The target was an ankyrin repeat domain-containing protein from an unclassified Aureispira, and the sequence used may be just one domain of it. The site ran across several helices and their neighbouring loops, mixing charged side chains with aromatic and aliphatic patches.

Target sequence: MASNLTSYNLVIHALRQGSTIDWIKLAKKIHDFPNGCDALIGRRWITNAIDCGSFQSVVWMLSQEVDLNFVDEEGYSVLHSCIDRYLPSKYTIMQLLIDYNAPIDIGTKEHQLAVNGWSPLHMAVARKDIQAVRLLLKNGANTTLRTCIDNYATAREEARYYGYLDIAALL

Starting binder, a 78-residue miniprotein: MEKDFTVETSFRISDGKRVARVEGRSLDGESLKIRDYVLKSEKQKRALQRAANEAYAEAPELHEFHVRLLLAVREILK

Here is the predicted structure of the unmutated complex.
């Protein structure tokens, strides 16, 4: 556990502060980097980069042709993870993931850890993130999907429930 | 505290399910991360509150809070 945390933090630091040279060196030392999962929490390294890495680290990982067609053990796709990104370049990364064929309409599955059944569009509504909503709609997000909880709502119904009428009008 | 985030844990019943929400916020109140977990008991509720408090005490930043929380939640929800 402690050695896995230390190794995990070393890679995370490199994703935040490093450059291509650092990431190439890591890929030579770590069998599961960048195409696999970390040994600490079992997340794909692309998800870790989206969550807390630099924009350049995400671009580099995409150039390594990592798989984007997955739902992690938390029930989230790369687009869900990107909507939760509080670091710079969030929307640029969202569009980049879509351009690399990340699934737009994949929902969180009912898992022990992630239970709400949100599509990326639902998640953007829950965050009151009108820019993410617009971006997803521009790229063809399905507005008819329903949650697994909260009255099995569509994104529009969720927006109305929260009183986000400007967002609801888009849906 | 010298951290740049806060964490709030809340509980609700949704469609017959006991749901915990752990929400990280910036210091000006902006929601940064939300995680929902289905709980099976009051024992799990108490354990989740404790885990979130302990993760917050130990984590210097929100990402590490989330890592510590996930590790604890895995054990709680087994």
């Amino acid at each position: 556990m402690a050695s896995n945390l230390t190794s995990y933090n070393l890679v995370i630091h490199a994703l935040r502060q490093g450059s291509t040279i650092d990431w190439i060196k890591l890929a030579k030392k770590i069998h599961d980097f960048p195409n696999g999962c970390d040994a600490l929490i079992g997340r794909r390294w692309i998800t870790n980069a989206i969550d807390c890495g630099s924009f350049q680290s995400v671009v580099w990982m995409l150039s390594q042709e990592v798989d984007l067609n997955f739902v992690d053990e938390e029930g989230y796709s790369v687009l869900h993870s990107c909507i939760d990104r509080y670091l710079p370049s969030k929307y640029t990364i969202m569009q980049l993931l879509i351009d690399y064929n990340a699934p737009i309409d994949i929902g969180t599955k009912e898992h022990q850890l992630a239970v709400n059944g949100w599509s990326p569009l639902h998640m953007a509504v829950a965050r009151k993130d009108i820019q993410a909503v617009r971006l997803l709609l521009k790229n063809g997000a399905n507005t008819t999907l329903r949650t697994c909880i909260d009255n099995y709502a569509t994104a529009r119904e969720e927006a109305r429930y929260y009183g986000y009428l400007d967002i609801a009008a888009l849906l | 505290m010298e951290k740049d985030f806060t964490v709030e844990t809340s509980f609700r019943i949704s469609d017959g399910k006991r749901v915990a929400r752990v929400e990280g916020r910036s210091l000006d109140g902006e929601s940064l991360k939300i995680r929902d977990y289905v709980l099976k008991s009051e024992k799990q509720k108490r354990a989740l509150q404790r885990a979130a408090n302990e993760a917050y005490a130990e984590a210097p930043e929100l990402h590490e809070f989330h890592v510590r929380l996930l590790l604890a939640v895995r054990e709680i929800l087994k």

Every structure and binding effect described here was computed, not measured. The binder met the site mainly with its strands, loops and second helix. Each mutant was compared with the baseline, meaning the best design up to that point.

The first mutant changed L to F at position 62, and predicted binding stayed about level. This residue in the second helix lay against target Y86 either way, so the aromatic ring apparently offered little that leucine did not.

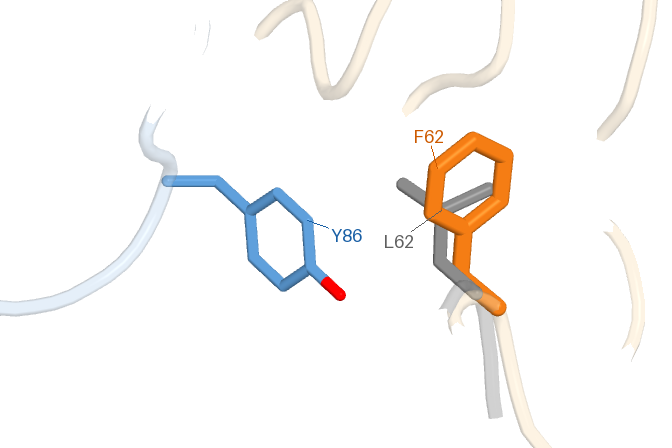
L to F at binder position 62 beside target Y86, with the old side chain gray, the new one orange and target residues blue. Dashes in these pictures mark polar contacts in a single prediction; only those that persist from model to model count as bonds in the text.

With S to R at position 14, R to I at 35 and L to S at 77, binding was likely to be comparable. In the first strand, R14 gave up serine's hydrogen bonds to target D150 and reached target E158, Y161 and Y162. I35 lost arginine's salt bridges to target E74 and D84, while S77 hydrogen-bonded to target Q112. Gains and losses may have cancelled.

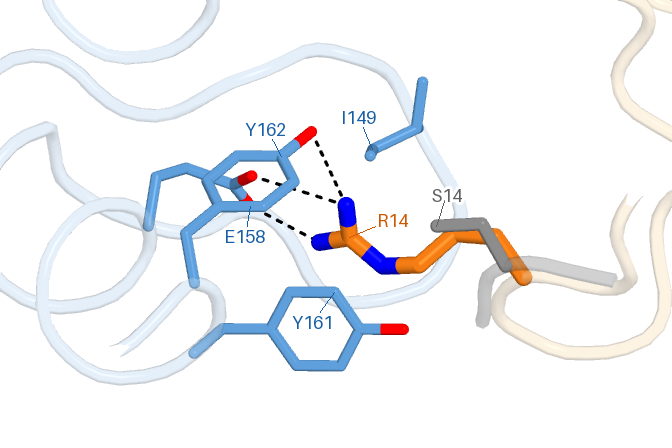
S to R at position 14 near target I149, E158, Y161 and Y162, with the old binder laid onto the new pose.

When D to G was made at position 15, predicted recognition improved, and this mutant became the baseline. The loop still hydrogen-bonded to target D150, now through the glycine backbone, and binder D36 settled against target V115. Glycine may have eased the turn, though the contacts gave no firm explanation.

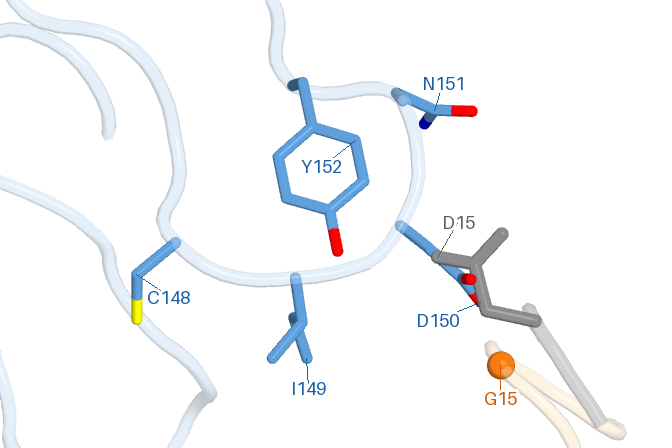
D to G at position 15 beside the target stretch from C148 to Y152.

E to D at position 61 with R to K at 74 seemed to diminish affinity in the model. D61 kept the salt bridge to target R16. K74, in the second helix, still bonded to the backbone of target I41 and paired with target E73, but leaned on target L113 instead of I41. These small differences did not explain the decline.

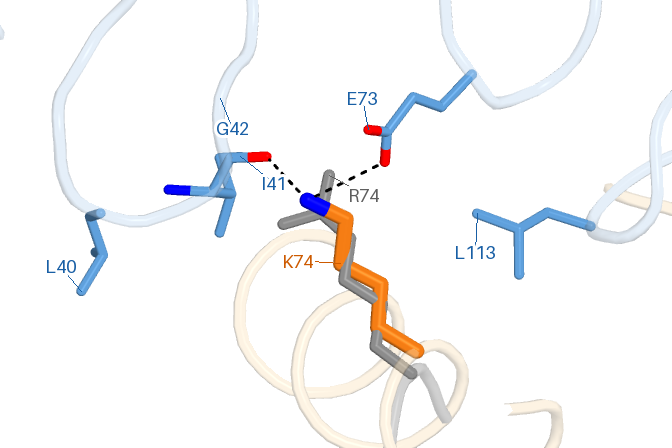
R to K at position 74 among target L40, I41, G42, E73 and L113.

The mutant with K to A at position 40 and L to A at 70 was predicted to bind far more weakly. Position 40 had no lasting target contact in either form. A70 still touched target I41 but no longer reached target E74, and binder R74 lost its bridge to target E73. Lost bulk on the helix face was a plausible cause, although it was not tested alone.

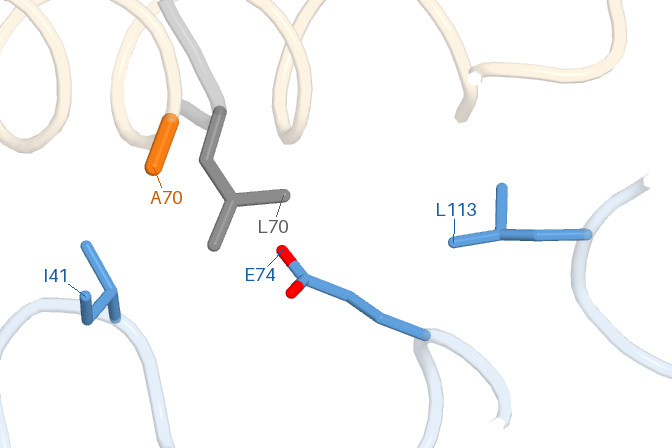
L to A at position 70 near target I41, E74 and L113.

L to Y at position 32 with V to L at 67 gave a predicted loss of affinity. Y32, in the third strand, stayed against target Y86 and added a backbone hydrogen bond, while L67 added target L40 to its neighbours. However, binder D36, Y37 and L62 lost their packing against the target, suggesting that the larger side chains shifted the fit.

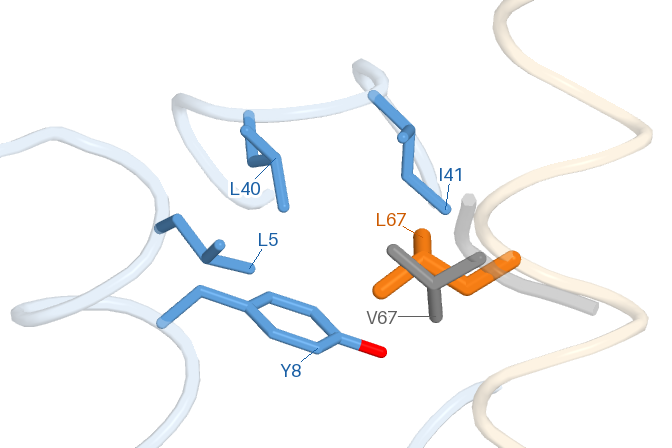
V to L at position 67 near target L5, Y8, L40 and I41.

Changing K to R at position 40 and E to M at 61 sent predicted binding down. Position 40 again stayed clear of the target. Methionine could rest against target R16 but could not replace glutamate's salt bridge, which may account for the drop.

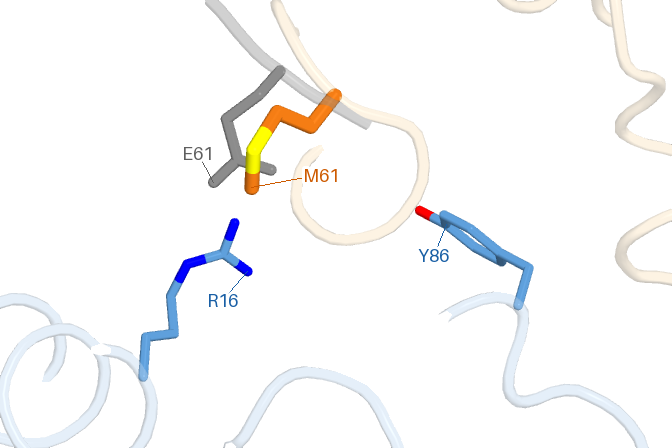
E to M at position 61 near target R16 and Y86.

With L to I at position 32 alone, binding was expected to be much poorer. Leucine had sat against target Y86, whereas isoleucine only grazed it and target D84. The two are equal in size, so branching next to the backbone probably kept isoleucine from reaching the ring properly.

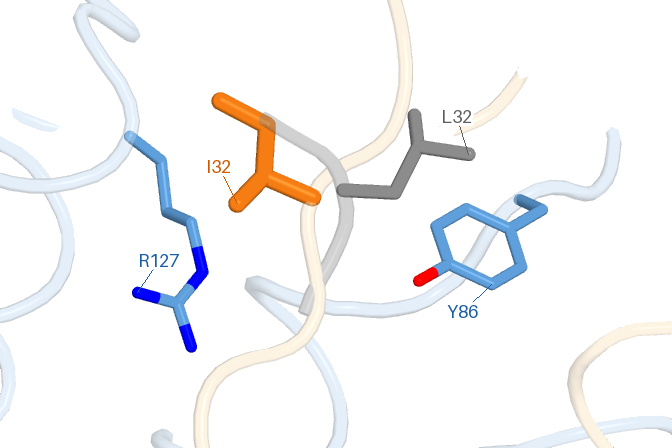
L to I at position 32 near target Y86 and R127, with the old binder laid onto the new pose.

When E to D at position 8, F to K at 65 and R to K at 74 were combined, predicted recognition improved, and all three were carried into the new baseline. Positions 8 and 65 made no lasting target contact, and K74 behaved as it had before. Elsewhere, binder F5 met target Y86, and binder R12 and S14 engaged target D150. Since K74 had also appeared in a poorer mutant, it could not be credited by itself.

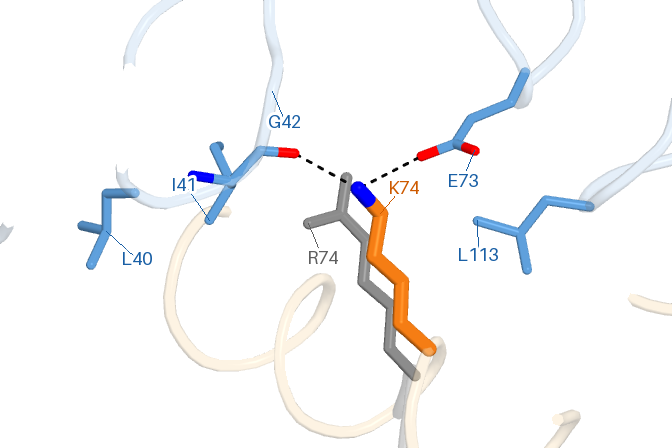
R to K at position 74 with target L40, I41, G42, E73 and L113.

K to L at position 33, Y to R at 37 and E to K at 64 appeared to cut predicted affinity sharply, and the complex could not be modelled reliably. In the baseline, binder K33 had paired with target D51, Y37 had contacted target E74, L113 and A114, and E64 had paired with target R16. Removing one charge and reversing another probably spoiled that complementarity.

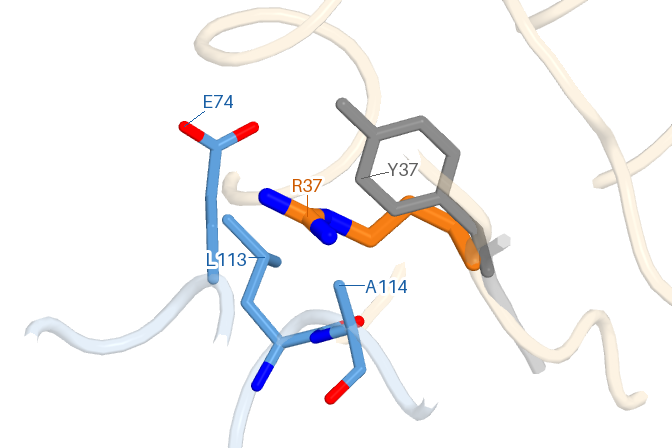
Y to R at position 37 near target E74, L113 and A114, with the mutant laid onto the earlier design's pose.

The mutant carrying I to M at position 34 and K to L at 74 was also predicted to bind far more weakly, again without a trustworthy pose. Binder I34 had rested on target W118. Leucine at 74 could supply neither lysine's salt bridge to target E73 nor a side-chain hydrogen bond, but either change could have been responsible.

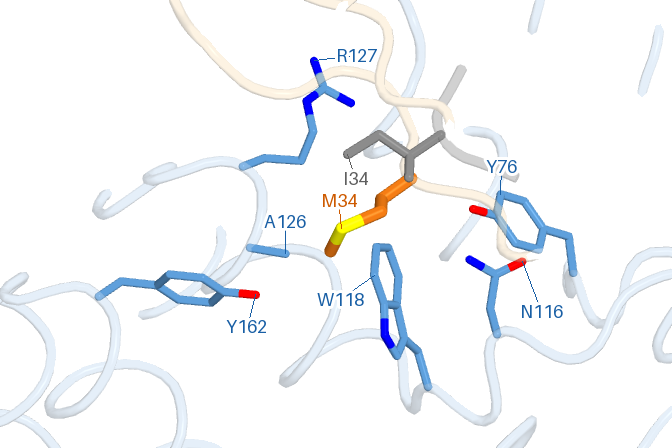
I to M at position 34 near target Y76, W118 and R127, with the mutant laid onto the earlier design's pose.

R to V at position 12 with E to Q at 64 brought a large predicted loss. V12 let go of target D150, and Q64 merely brushed target N9 instead of pairing with R16. Both changes removed salt bridges, the likeliest explanation.

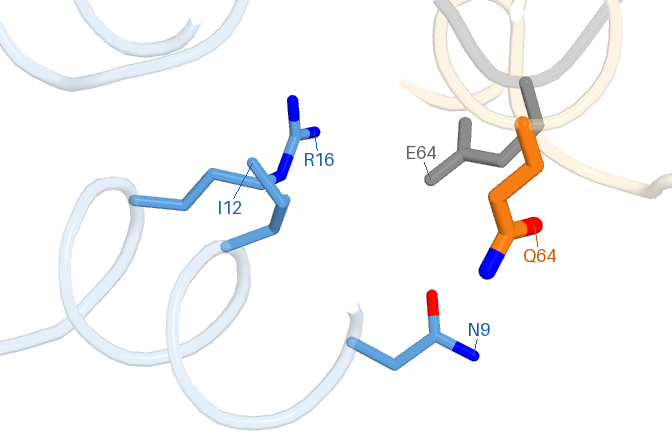
E to Q at position 64 near target N9, I12 and R16.

For K to N at position 33, R to N at 35 and L to F at 71, predicted binding fell steeply. The short, neutral asparagines lost the bridges to target D51, E74 and D84, while F71 contacted target I41 as leucine had. The missing charges probably mattered, although R35 had been replaced earlier without a net penalty.

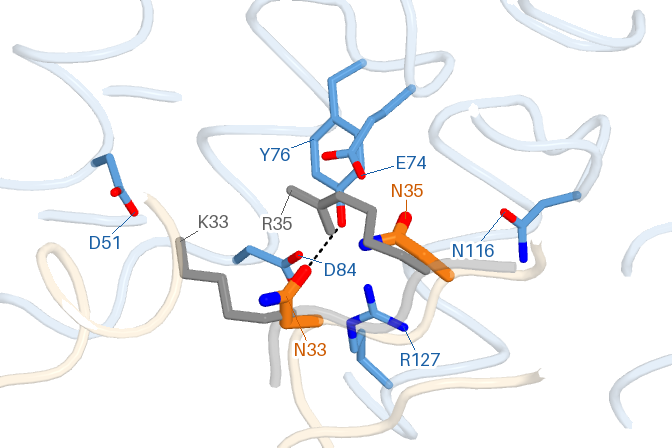
K to N at position 33 and R to N at 35 near target D51, E74, Y76 and D84.

With I to W at position 34 and D to S at 36, binding was likely to be poorer. W34 kept contact with target W118 and reached target A126. S36, in the fourth strand, lost the backbone pairing with target V115 and scarcely touched it. The larger ring apparently did not make up for a loosened strand.

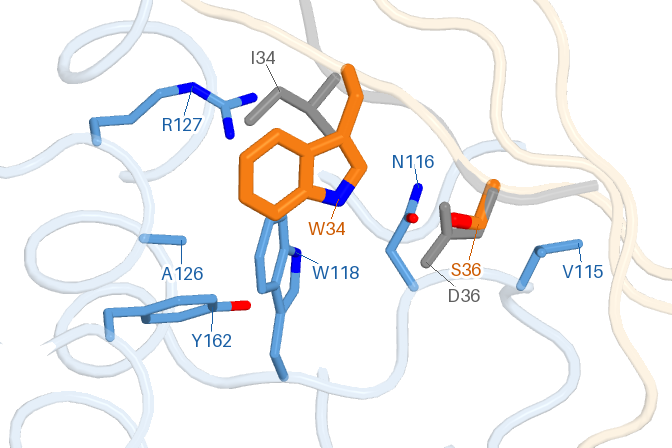
I to W at position 34 and D to S at 36 near target V115, N116, W118 and A126.

When E to D at position 61, H to Y at 66 and L to I at 69 were made together, predicted recognition deteriorated greatly. D61 still paired with target R16, and position 69 stayed off the target. Y66 lost histidine's hydrogen bond to target E74, making it the leading suspect.

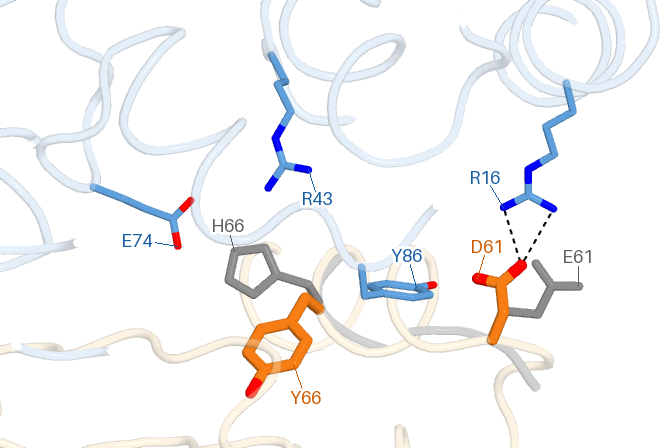
E to D at position 61 and H to Y at 66 near target R16, R43, E74 and Y86.

G to D at position 15 with E to D at 61 seemed to enhance affinity in the model, and this mutant became the baseline. Glycine had by then lost its target contact, and the restored aspartate only skimmed target I149. D61 kept its bridge to target R16. The contacts did not explain the gain, and the value of both changes apparently depended on the rest of the sequence.

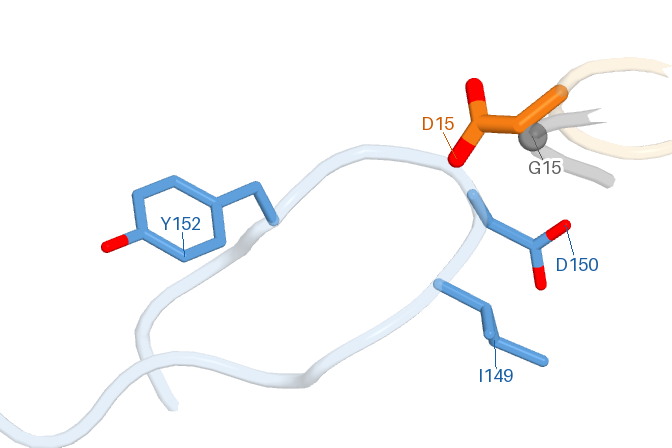
G to D at position 15 beside target I149, D150 and Y152.

The mutant with D to Q at position 15, D to Y at 36 and L to Y at 62 was predicted to bind much more weakly. Q15 engaged target I149 and D150, and Y62 lay against target Y86. Y36 touched target V115 and W118 but lost the backbone pairing with V115, which may have outweighed the added packing.

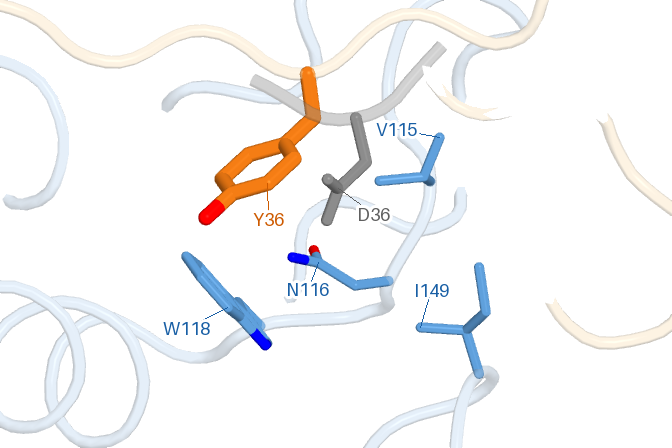
D to Y at position 36 near target V115, N116, W118 and I149.

The best design carried E to D at positions 8 and 61, F to K at 65 and R to K at 74, with position 15 back at D. It was predicted to bind far better than the start, with a confidently modelled interface.

Final sequence: MEKDFTVDTSFRISDGKRVARVEGRSLDGESLKIRDYVLKSEKQKRALQRAANEAYAEAPDLHEKHVRLLLAVKEILK

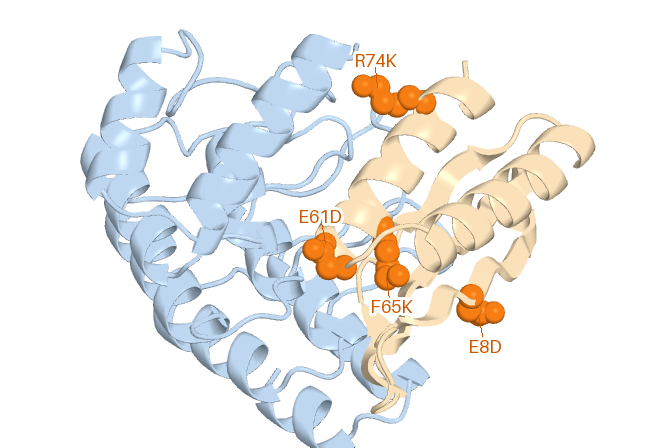
The final complex, with the target pale blue, the binder pale orange and side chains that differ from the start as orange spheres.

The predictions favored a binder that matched this target's charges. That meant basic side chains at binder positions 12, 33 and 74, facing target D150, D51 and E73, and acids at 61 and 64 near target R16. Binder R35 also paired with target E74 and D84, though its loss could be tolerated in one combination.

Packing was best served by leucine at binder position 32 against target Y86, with I34 on target W118, Y37 on target L113, and V67, L70 and L71 along target I41 and E74. The best design also kept hydrogen bonds from binder H63 to target Y8 and D51, from H66 to target E74, and from the D36 backbone to target V115.

The clearest thing to avoid was isoleucine at 32. From the combined changes, the predictions also argued against removing the paired charges, shrinking L70, replacing H66 or D36, or adding bulk simply to make more contact.